An aspartate projecting from a helix is the most distinctive residue of this site on the Rieske 2Fe-2S domain-containing protein of an Ignavibacteria bacterium. The binder is a helical minibinder of 71 residues. All structures and binding effects here are computed estimates that experiments would have to confirm.

Target: MTDTEGFTKLCRLSELKENEGKKFIIDEAEIALIKTEGEVFALDNICPHQHAAIIYDGFVEEGCIVCPAHGWMFDLRTGCMKTGSRGLKSYNVKVIDNYVYVKAEGRSFKF

Starting binder: QSREDRIALEILREQARRGADESFFYPVYRELKRRIGSEEAVRRVWRLYQRYAGLPPAEIIAALIRALENQ

Co-folded model of the target and the binder:
Amino acid sequence: MTDTEGFTKLCRLSELKENEGKKFIIDEAEIALIKTEGEVFALDNICPHQHAAIIYDGFVEEGCIVCPAHGWMFDLRTGCMKTGSRGLKSYNVKVIDNYVYVKAEGRSFKF
Amino acid sequence: QSREDRIALEILREQARRGADESFFYPVYRELKRRIGSEEAVRRVWRLYQRYAGLPPAEIIAALIRALENQ
């Protein structure tokens, strides 16, 4: 499940639908996984506008995830807001043998 | 009047009966996704919502209903 590098196995790649998100909890982090164009991205699920846990439920547009509450757009690769300096935390993702792994900061061997 | 528009109207009219606060649209959005399934149709309603987002919630719902009824 969690490997020696701090990656947690979350789901099979085939469980992720194209252009849709799915949410997961790893320790204290709530994470949105989003697959588009065959690539998987991991971002904070909590939208900073109203602190709602809804990023996984957004839609993909122009390389961004769009929060459905007020339309804030966050770059899928970096988490940066398209029109601002605030953003979502981005997490490292790897896909091995049809499984998706994510490294959450709270799981990166802190004591 | 498309099937998606009829479903959206049903959801919005129910929301209007329940009343609305500033956060009303997210539950509507989730119900739209569940019942319509078409990302394009849901996004169209979402963009209509954005057009009116500066109004009081009850006026937004009324504007959405009018916009969809005129399709």
């Amino acid at each position: 499940m969690t490997d020696t590098e701090g990656f947690t196995k979350l789901c099979r790649l085939s469980e992720l639908k194209e252009n849709e998100g799915k949410k997961f909890i790893i320790d204290e982090a709530e994470i949105a996984l989003i697959k588009t164009e065959g690539e998987v991205f991991a971002l904070d699920n909590i939208c900073p506008h109203q602190h709602a846990a809804i990023i996984y439920d957004g839609f993909v547009e122009e390389g961004c995830i769009v929060c459905p509450a007020h339309g804030w757009m966050f770059d899928l690769r970096t988490g940066c807001m398209k029109t601002g300096s605030r953003g979502l935390k981005s997490y490292n993702v790897k896909v091995i043998d049809n499984y998706v792994y994510v490294k959450a900061e709270g799981r990166s061997f802190k004591f | 009047q498309s099937r998606e528009d009829r479903i959206a109207l049903e959801i919005l009219r129910e929301q209007a009966r329940r009343g609305a606060d500033e956060s009303f649209f997210y539950p509507v959005y989730r119900e739209l996704k569940r019942r319509i399934g078409s990302e394009e149709a849901v996004r169209r309603v979402w963009r209509l919502y954005q057009r009116y987002a500066g109004l009081p919630p009850a006026e937004i719902i009324a504007a959405l209903i009018r916009a969809l009824e005129n399709q």

Binder helix 2 faces that aspartate, target D57, while helix 3 lies against the target strand carrying F59, V60 and E61. Residues belong to the binder unless marked as the target's. Each mutant is built on and compared with the incumbent, the best design so far.

## Mutant 1

Y29 hydrogen-bonds to the target D57 backbone and packs on target P68, while W46 rests on target F59, V66 and G71. What does Y29→K/W46→Y do?

Prediction: Binding is weaker in the model, and no reliable complex emerges. Losing aromatic surface on both helices may be responsible, but the changes cannot be separated.

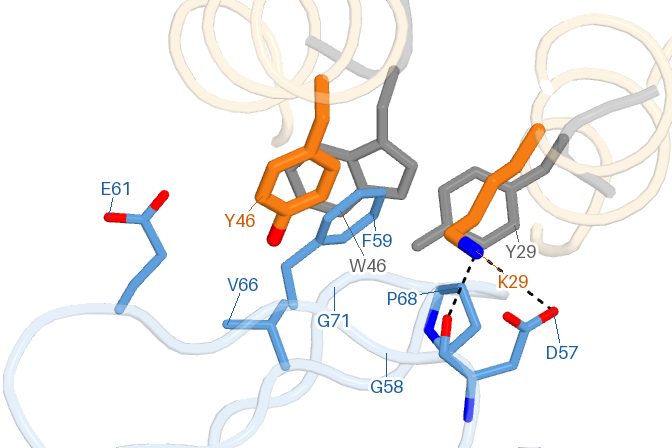
Y29→K/W46→Y near target D57, F59 and P68, with old side chains gray, new ones orange and target residues blue. The close-ups each come from a single predicted structure, whose polar contacts are dashed; a bond that most other predictions lack is treated as absent in the text.

## Mutant 2

Y26, in helix 2, packs on target I54, D57 and P68 and hydrogen-bonds to the aspartate. How does Y26→E fare?

Prediction: Predicted affinity is lower, and the binder's placement becomes uncertain. Glutamate probably sacrifices ring packing while bringing negative charge toward target D57.

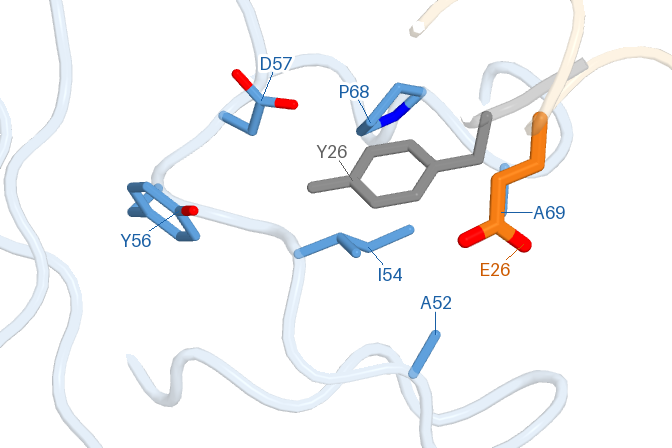
Y26→E beside target I54, D57 and P68.

## Mutant 3

E39, in helix 3, only grazes target N19, F59 and V60. What follows from E39→L?

Prediction: This mutant is predicted to bind more tightly and becomes the incumbent. L39 packs on target F59, and W46 gains contact with target E61 and M73. A nonpolar side chain likely suits the phenyl ring better than a carboxylate does.

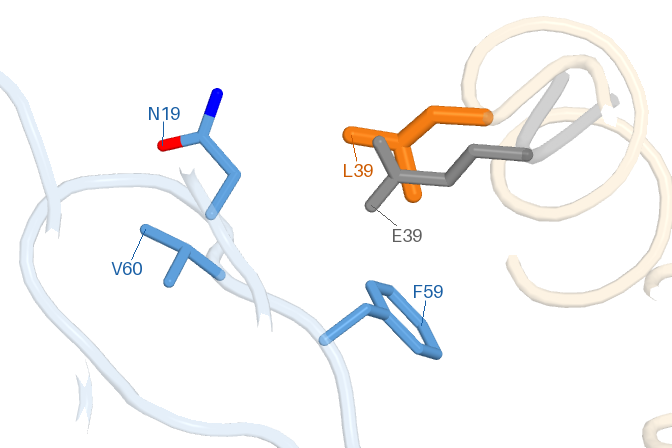
E39→L beside target N19, F59 and V60.

## Mutant 4

F25, in helix 2, brushes target P68 and A69, and V42, in helix 3, packs on target F59. What about F25→W/V42→A?

Prediction: Predicted binding is weaker. W25 hydrogen-bonds to the target P68 backbone and L39 reaches target E20, but A42 makes no lasting contact. Lost packing may outweigh the gains, though either change could be responsible.

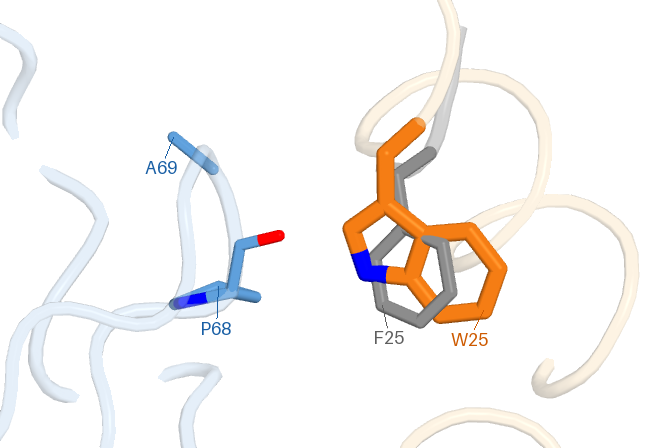
F25→W beside target P68 and A69.

## Mutant 5

Y26 contacts target I54, D57 and P68. R43, in helix 3, packs on target F59, hydrogen-bonds to the target V60 backbone and pairs with target E61. What does Y26→K/R43→A bring?

Prediction: Predicted affinity is far lower, with no dependable binding arrangement. Stripping polar and packing contacts from both helices at once is the likely cause.

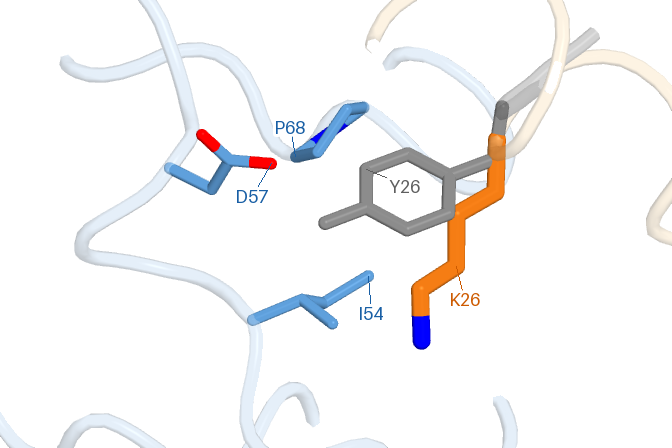
Y26→K beside target I54, D57 and P68.

## Mutant 6

F25 skims target P68 and A69, and Q50, in helix 3, hardly reaches target G71. How does F25→Y/Q50→F compare?

Prediction: Predicted binding is stronger, and both changes are kept. Y25 packs on target A69, and F50 covers target V66, P68, H70 and G71. W46 and Y49 gain hydrogen bonds to that loop's backbone and R30 to target Y56, although some contacts go, including that of Y26 with target P68. Better coverage of the loop plausibly explains the pair's gain.

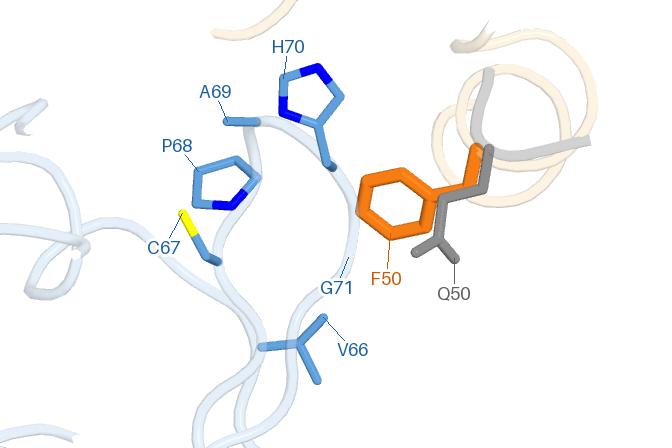
Q50→F beside target V66, P68, H70 and G71, with the old binder laid onto the new pose.

## Mutant 7

Y26 now packs on target I54 and hydrogen-bonds to target D57. What is the effect of Y26→R?

Prediction: The mutant is less likely to bind, by the model. R26 merely brushes target A53 and I54, and K33 loses its bond to the target D57 backbone. Despite its complementary charge, arginine forms no salt bridge, suggesting that shape matters here.

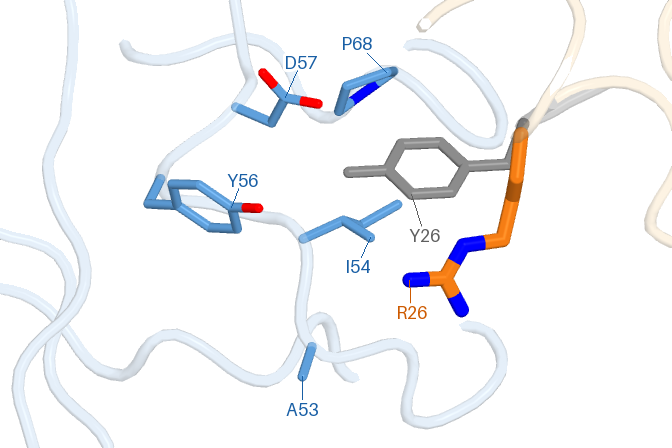
Y26→R beside target A53, I54 and D57.

## Mutant 8

R47, in helix 3, forms a salt bridge with target E61, and A53, in the following loop, lightly touches target H70. What does R47→K/A53→L do?

Prediction: Predicted affinity is higher, giving a new incumbent. K47 retains the salt bridge and L53 packs on target H70, while Y29, V42 and W46 slip off target F59. Leucine's longer reach may help, but neither change is tested alone.

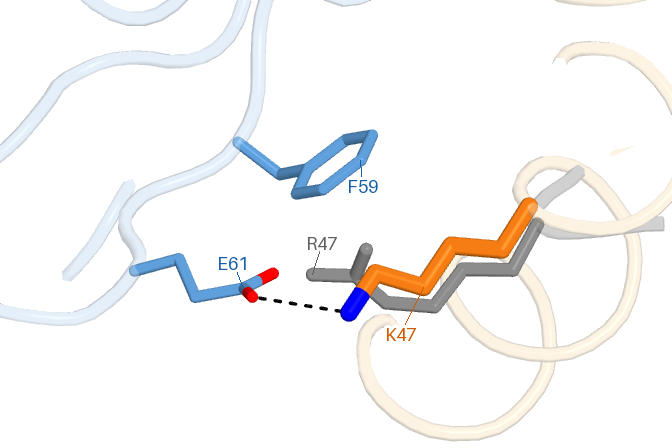
R47→K beside target F59 and E61.

## Mutant 9

R30, in helix 2, hydrogen-bonds to target Y56 and forms a salt bridge with target D57. How does R30→H fare?

Prediction: The change is predicted to be harmful. H30 hydrogen-bonds to target D57, but Y26 loses contact with that residue and K33 loses its bond to the backbone. Shorter and mostly neutral, histidine probably cannot support this network as arginine does.

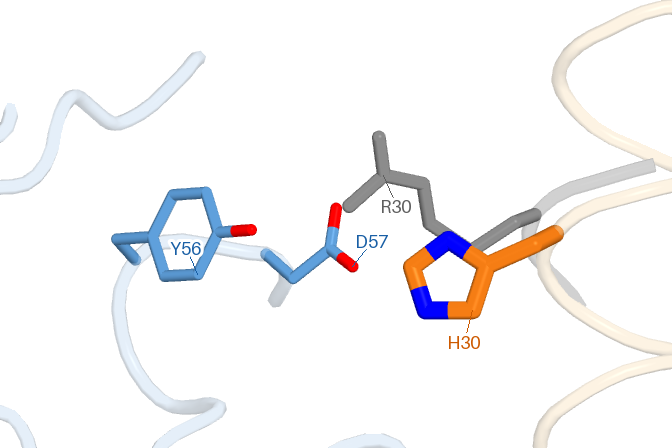
R30→H beside target Y56 and D57.

## Mutant 10

Y26 contacts target I54 and D57, while R43 at this stage packs on target F59. What comes of Y26→D/R43→Y?

Prediction: This mutant is predicted to bind more weakly. Y43 packs on target F59 and hydrogen-bonds to target E61, but D26 makes no steady contact and K47 loses its salt bridge. An acid near target D57 is a plausible liability, leaving the effect of Y43 unresolved.

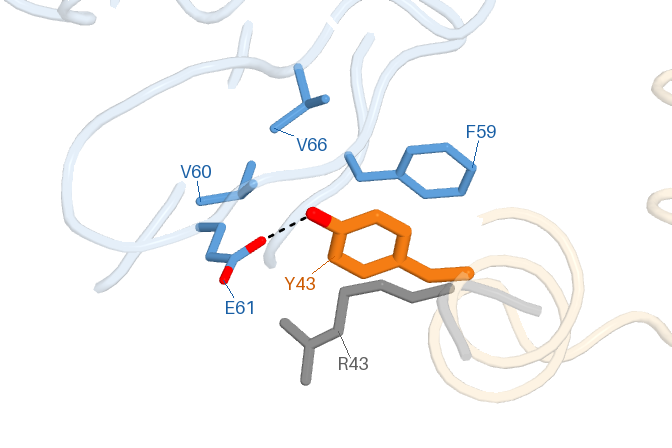
R43→Y beside target F59, V60 and E61.

## Mutant 11

F50 lies across target F59, V66, P68, H70 and G71, and L53 packs on target H70. What happens with F50→L/L53→Q?

Prediction: Predicted binding is much weaker. Q53 hydrogen-bonds to the target H70 backbone, but L50 only grazes target H70 and G71, and Y25 and W46 lose contacts with the loop. A new polar bond apparently cannot replace the broad packing this pair supplied.

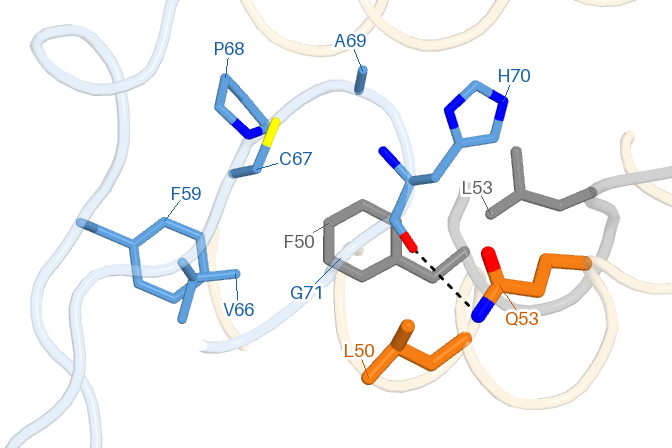
F50→L/L53→Q beside target V66, P68, H70 and G71.

## Mutant 12

Y26 meets target I54 and D57, and L39 now rests on target E20. How does Y26→D/L39→F compare?

Prediction: Predicted affinity is far lower. F39 packs on target N19 and F59, while D26 again finds no lasting partner. Losing the tyrosine is a likely contributor, but the contacts do not explain why the drop exceeds that of mutant 10.

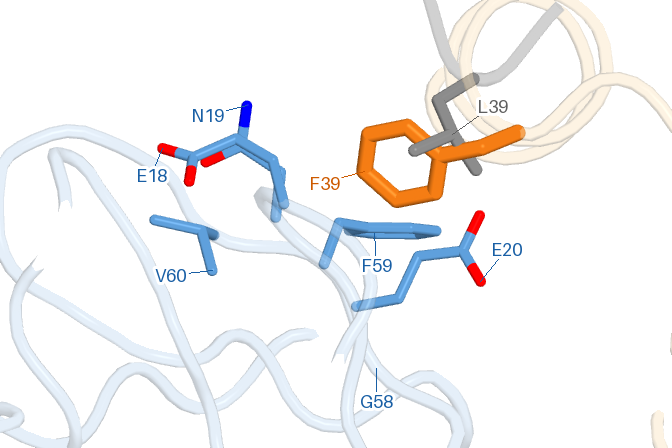
L39→F beside target N19, E20 and F59.

## Mutant 13

Y29, in helix 2, packs on target D57 and P68 and hydrogen-bonds to the aspartate's backbone. What does removing its hydroxyl with Y29→F do?

Prediction: The mutant is much less likely to bind, by the model. F29 keeps the packing and adds target F59, but the backbone bond is gone. Y26 also loses target D57, and K33 its backbone bond, so the hydroxyl may position helix 2 for its neighbours.

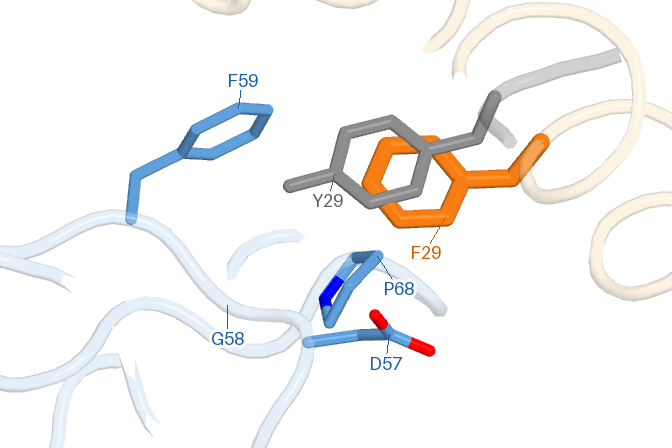
Y29→F beside target D57, F59 and P68.

## Mutant 14

Y26 packs on target I54 and D57, donating a hydrogen bond to the latter. What about Y26→F?

Prediction: Binding is predicted to be weaker. F26 retains only target I54, while R30 and K33 lose hydrogen bonds to target Y56 and the D57 backbone. Extra packing elsewhere does not compensate, which suggests that this hydroxyl matters too.

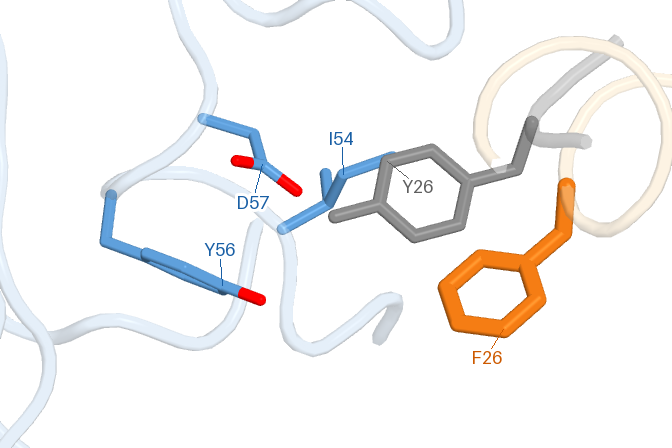
Y26→F beside target I54, Y56 and D57.

## Mutant 15

Y29 contacts the target D57 backbone and P68, and R30 engages target Y56 and D57. What follows from Y29→F/R30→L?

Prediction: The pair is predicted to be harmful. F29 still packs on target D57 and P68, but L30 has no steady contact, and the network around the aspartate unravels, probably for lack of donors. The contacts leave unexplained why this costs less than Y29→F alone.

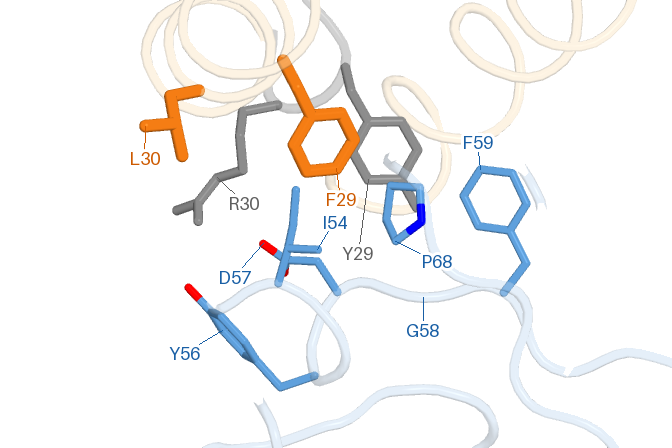
Y29→F/R30→L beside target Y56, D57 and P68.

## Mutant 16

L39 rests on target E20 and R43 on target F59. How does L39→Y/R43→K fare?

Prediction: This mutant is predicted to bind more tightly and takes over as incumbent. Y39 packs on target N19 and F59, K43 pairs with target E61, and both hydrogen-bond to the target V60 backbone. K43 and K47 also pack on target F59. The two changes likely suit a strand offering both a nonpolar ring and polar partners.

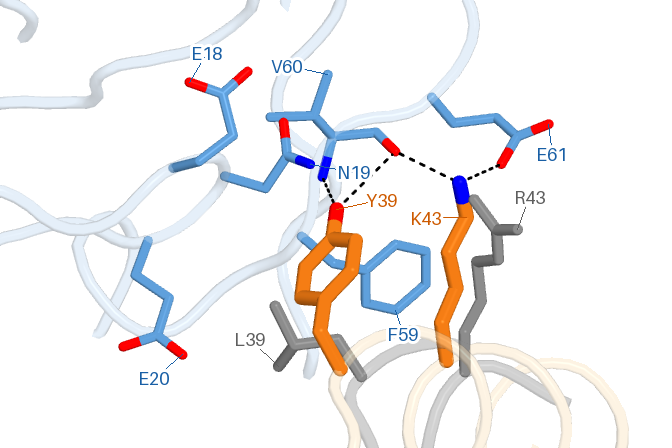
L39→Y/R43→K beside target N19, F59, V60 and E61.

## Mutant 17

Y26 contacts target I54 and D57. K33, also in helix 2, binds the aspartate through a salt bridge and a backbone hydrogen bond. What does Y26→W/K33→A do?

Prediction: Predicted binding is far weaker. W26 packs on target A53 and I54, and A33 has no lasting contact. Neither engages target D57, which probably accounts for their combined cost.

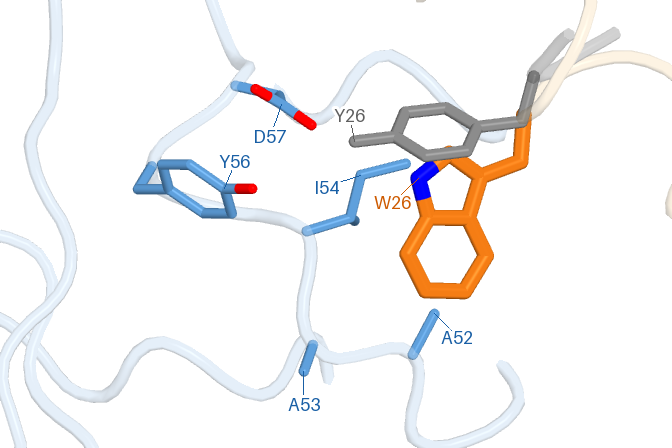
Y26→W beside target A53, I54 and D57.

## Mutant 18

L68, in helix 4, makes no steady contact with the target. What is the effect of L68→I?

Prediction: The change is predicted to be harmless, with no clear gain, so the incumbent stays. I68 likewise makes no lasting contact, and a similar side chain away from the interface presumably alters little.

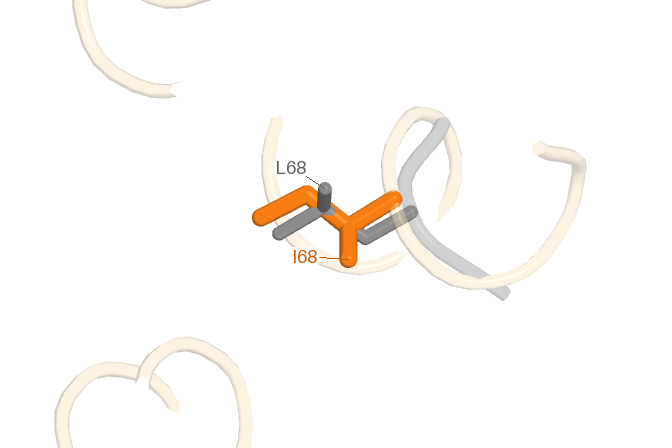
L68→I, with no target residue close enough to be drawn.

## Mutant 19

K43 engages target F59, V60 and E61, while W46 packs on target F59 and P68 and hydrogen-bonds to the proline's backbone. What comes of K43→H/W46→I?

Prediction: Predicted affinity is far lower, and the model settles on no trustworthy complex. Giving up both a full positive charge and the indole ring probably loosens helix 3, though their separate effects are unknown.

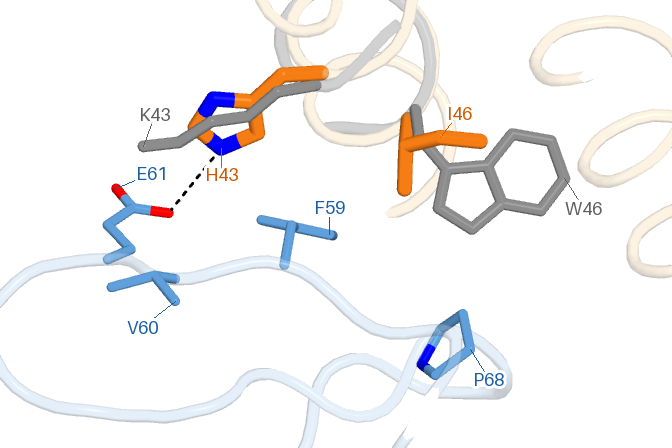
K43→H/W46→I beside target F59, E61 and P68.

## The final design

Mutant 16 is the best overall, with a confidently modelled interface and much stronger predicted binding than the start. It carries F25→Y/E39→Y/R43→K/R47→K/Q50→F/A53→L.

Final binder: QSREDRIALEILREQARRGADESFYYPVYRELKRRIGSYEAVKRVWKLYFRYLGLPPAEIIAALIRALENQ

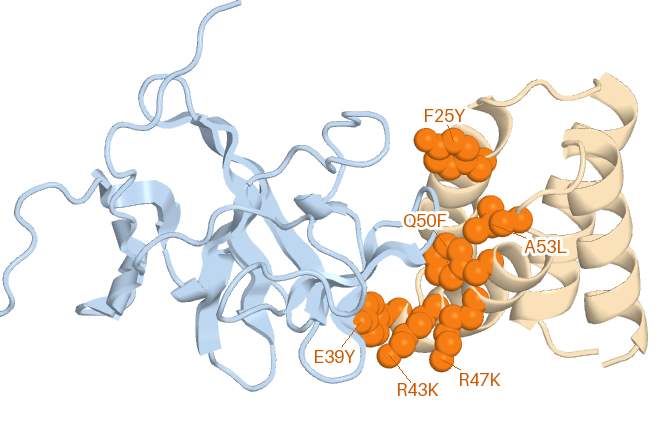
The final complex, with the target pale blue, the binder pale orange and side chains that differ from the start as orange spheres.

## What this target wants

Around target D57, the predictions favor tyrosines at binder positions 26 and 29, supported by positively charged R30 and K33. Both hydroxyls appear to matter, since phenylalanine lowers predicted binding at either position.

Along target F59, V60 and E61, they favor side chains that combine packing with polar bonds: Y39, K43 and K47. Over the target loop from P68 to H70, they favor the aromatic rings of Y25, W46, Y49 and F50, with nonpolar L53 alongside. Most of these preferences rest on paired changes, and Y49 is never varied.

The predictions argue against a charged residue of either sign at position 26, an acid at 39, removing donors around target D57, and shrinking the rings at 46 and 50.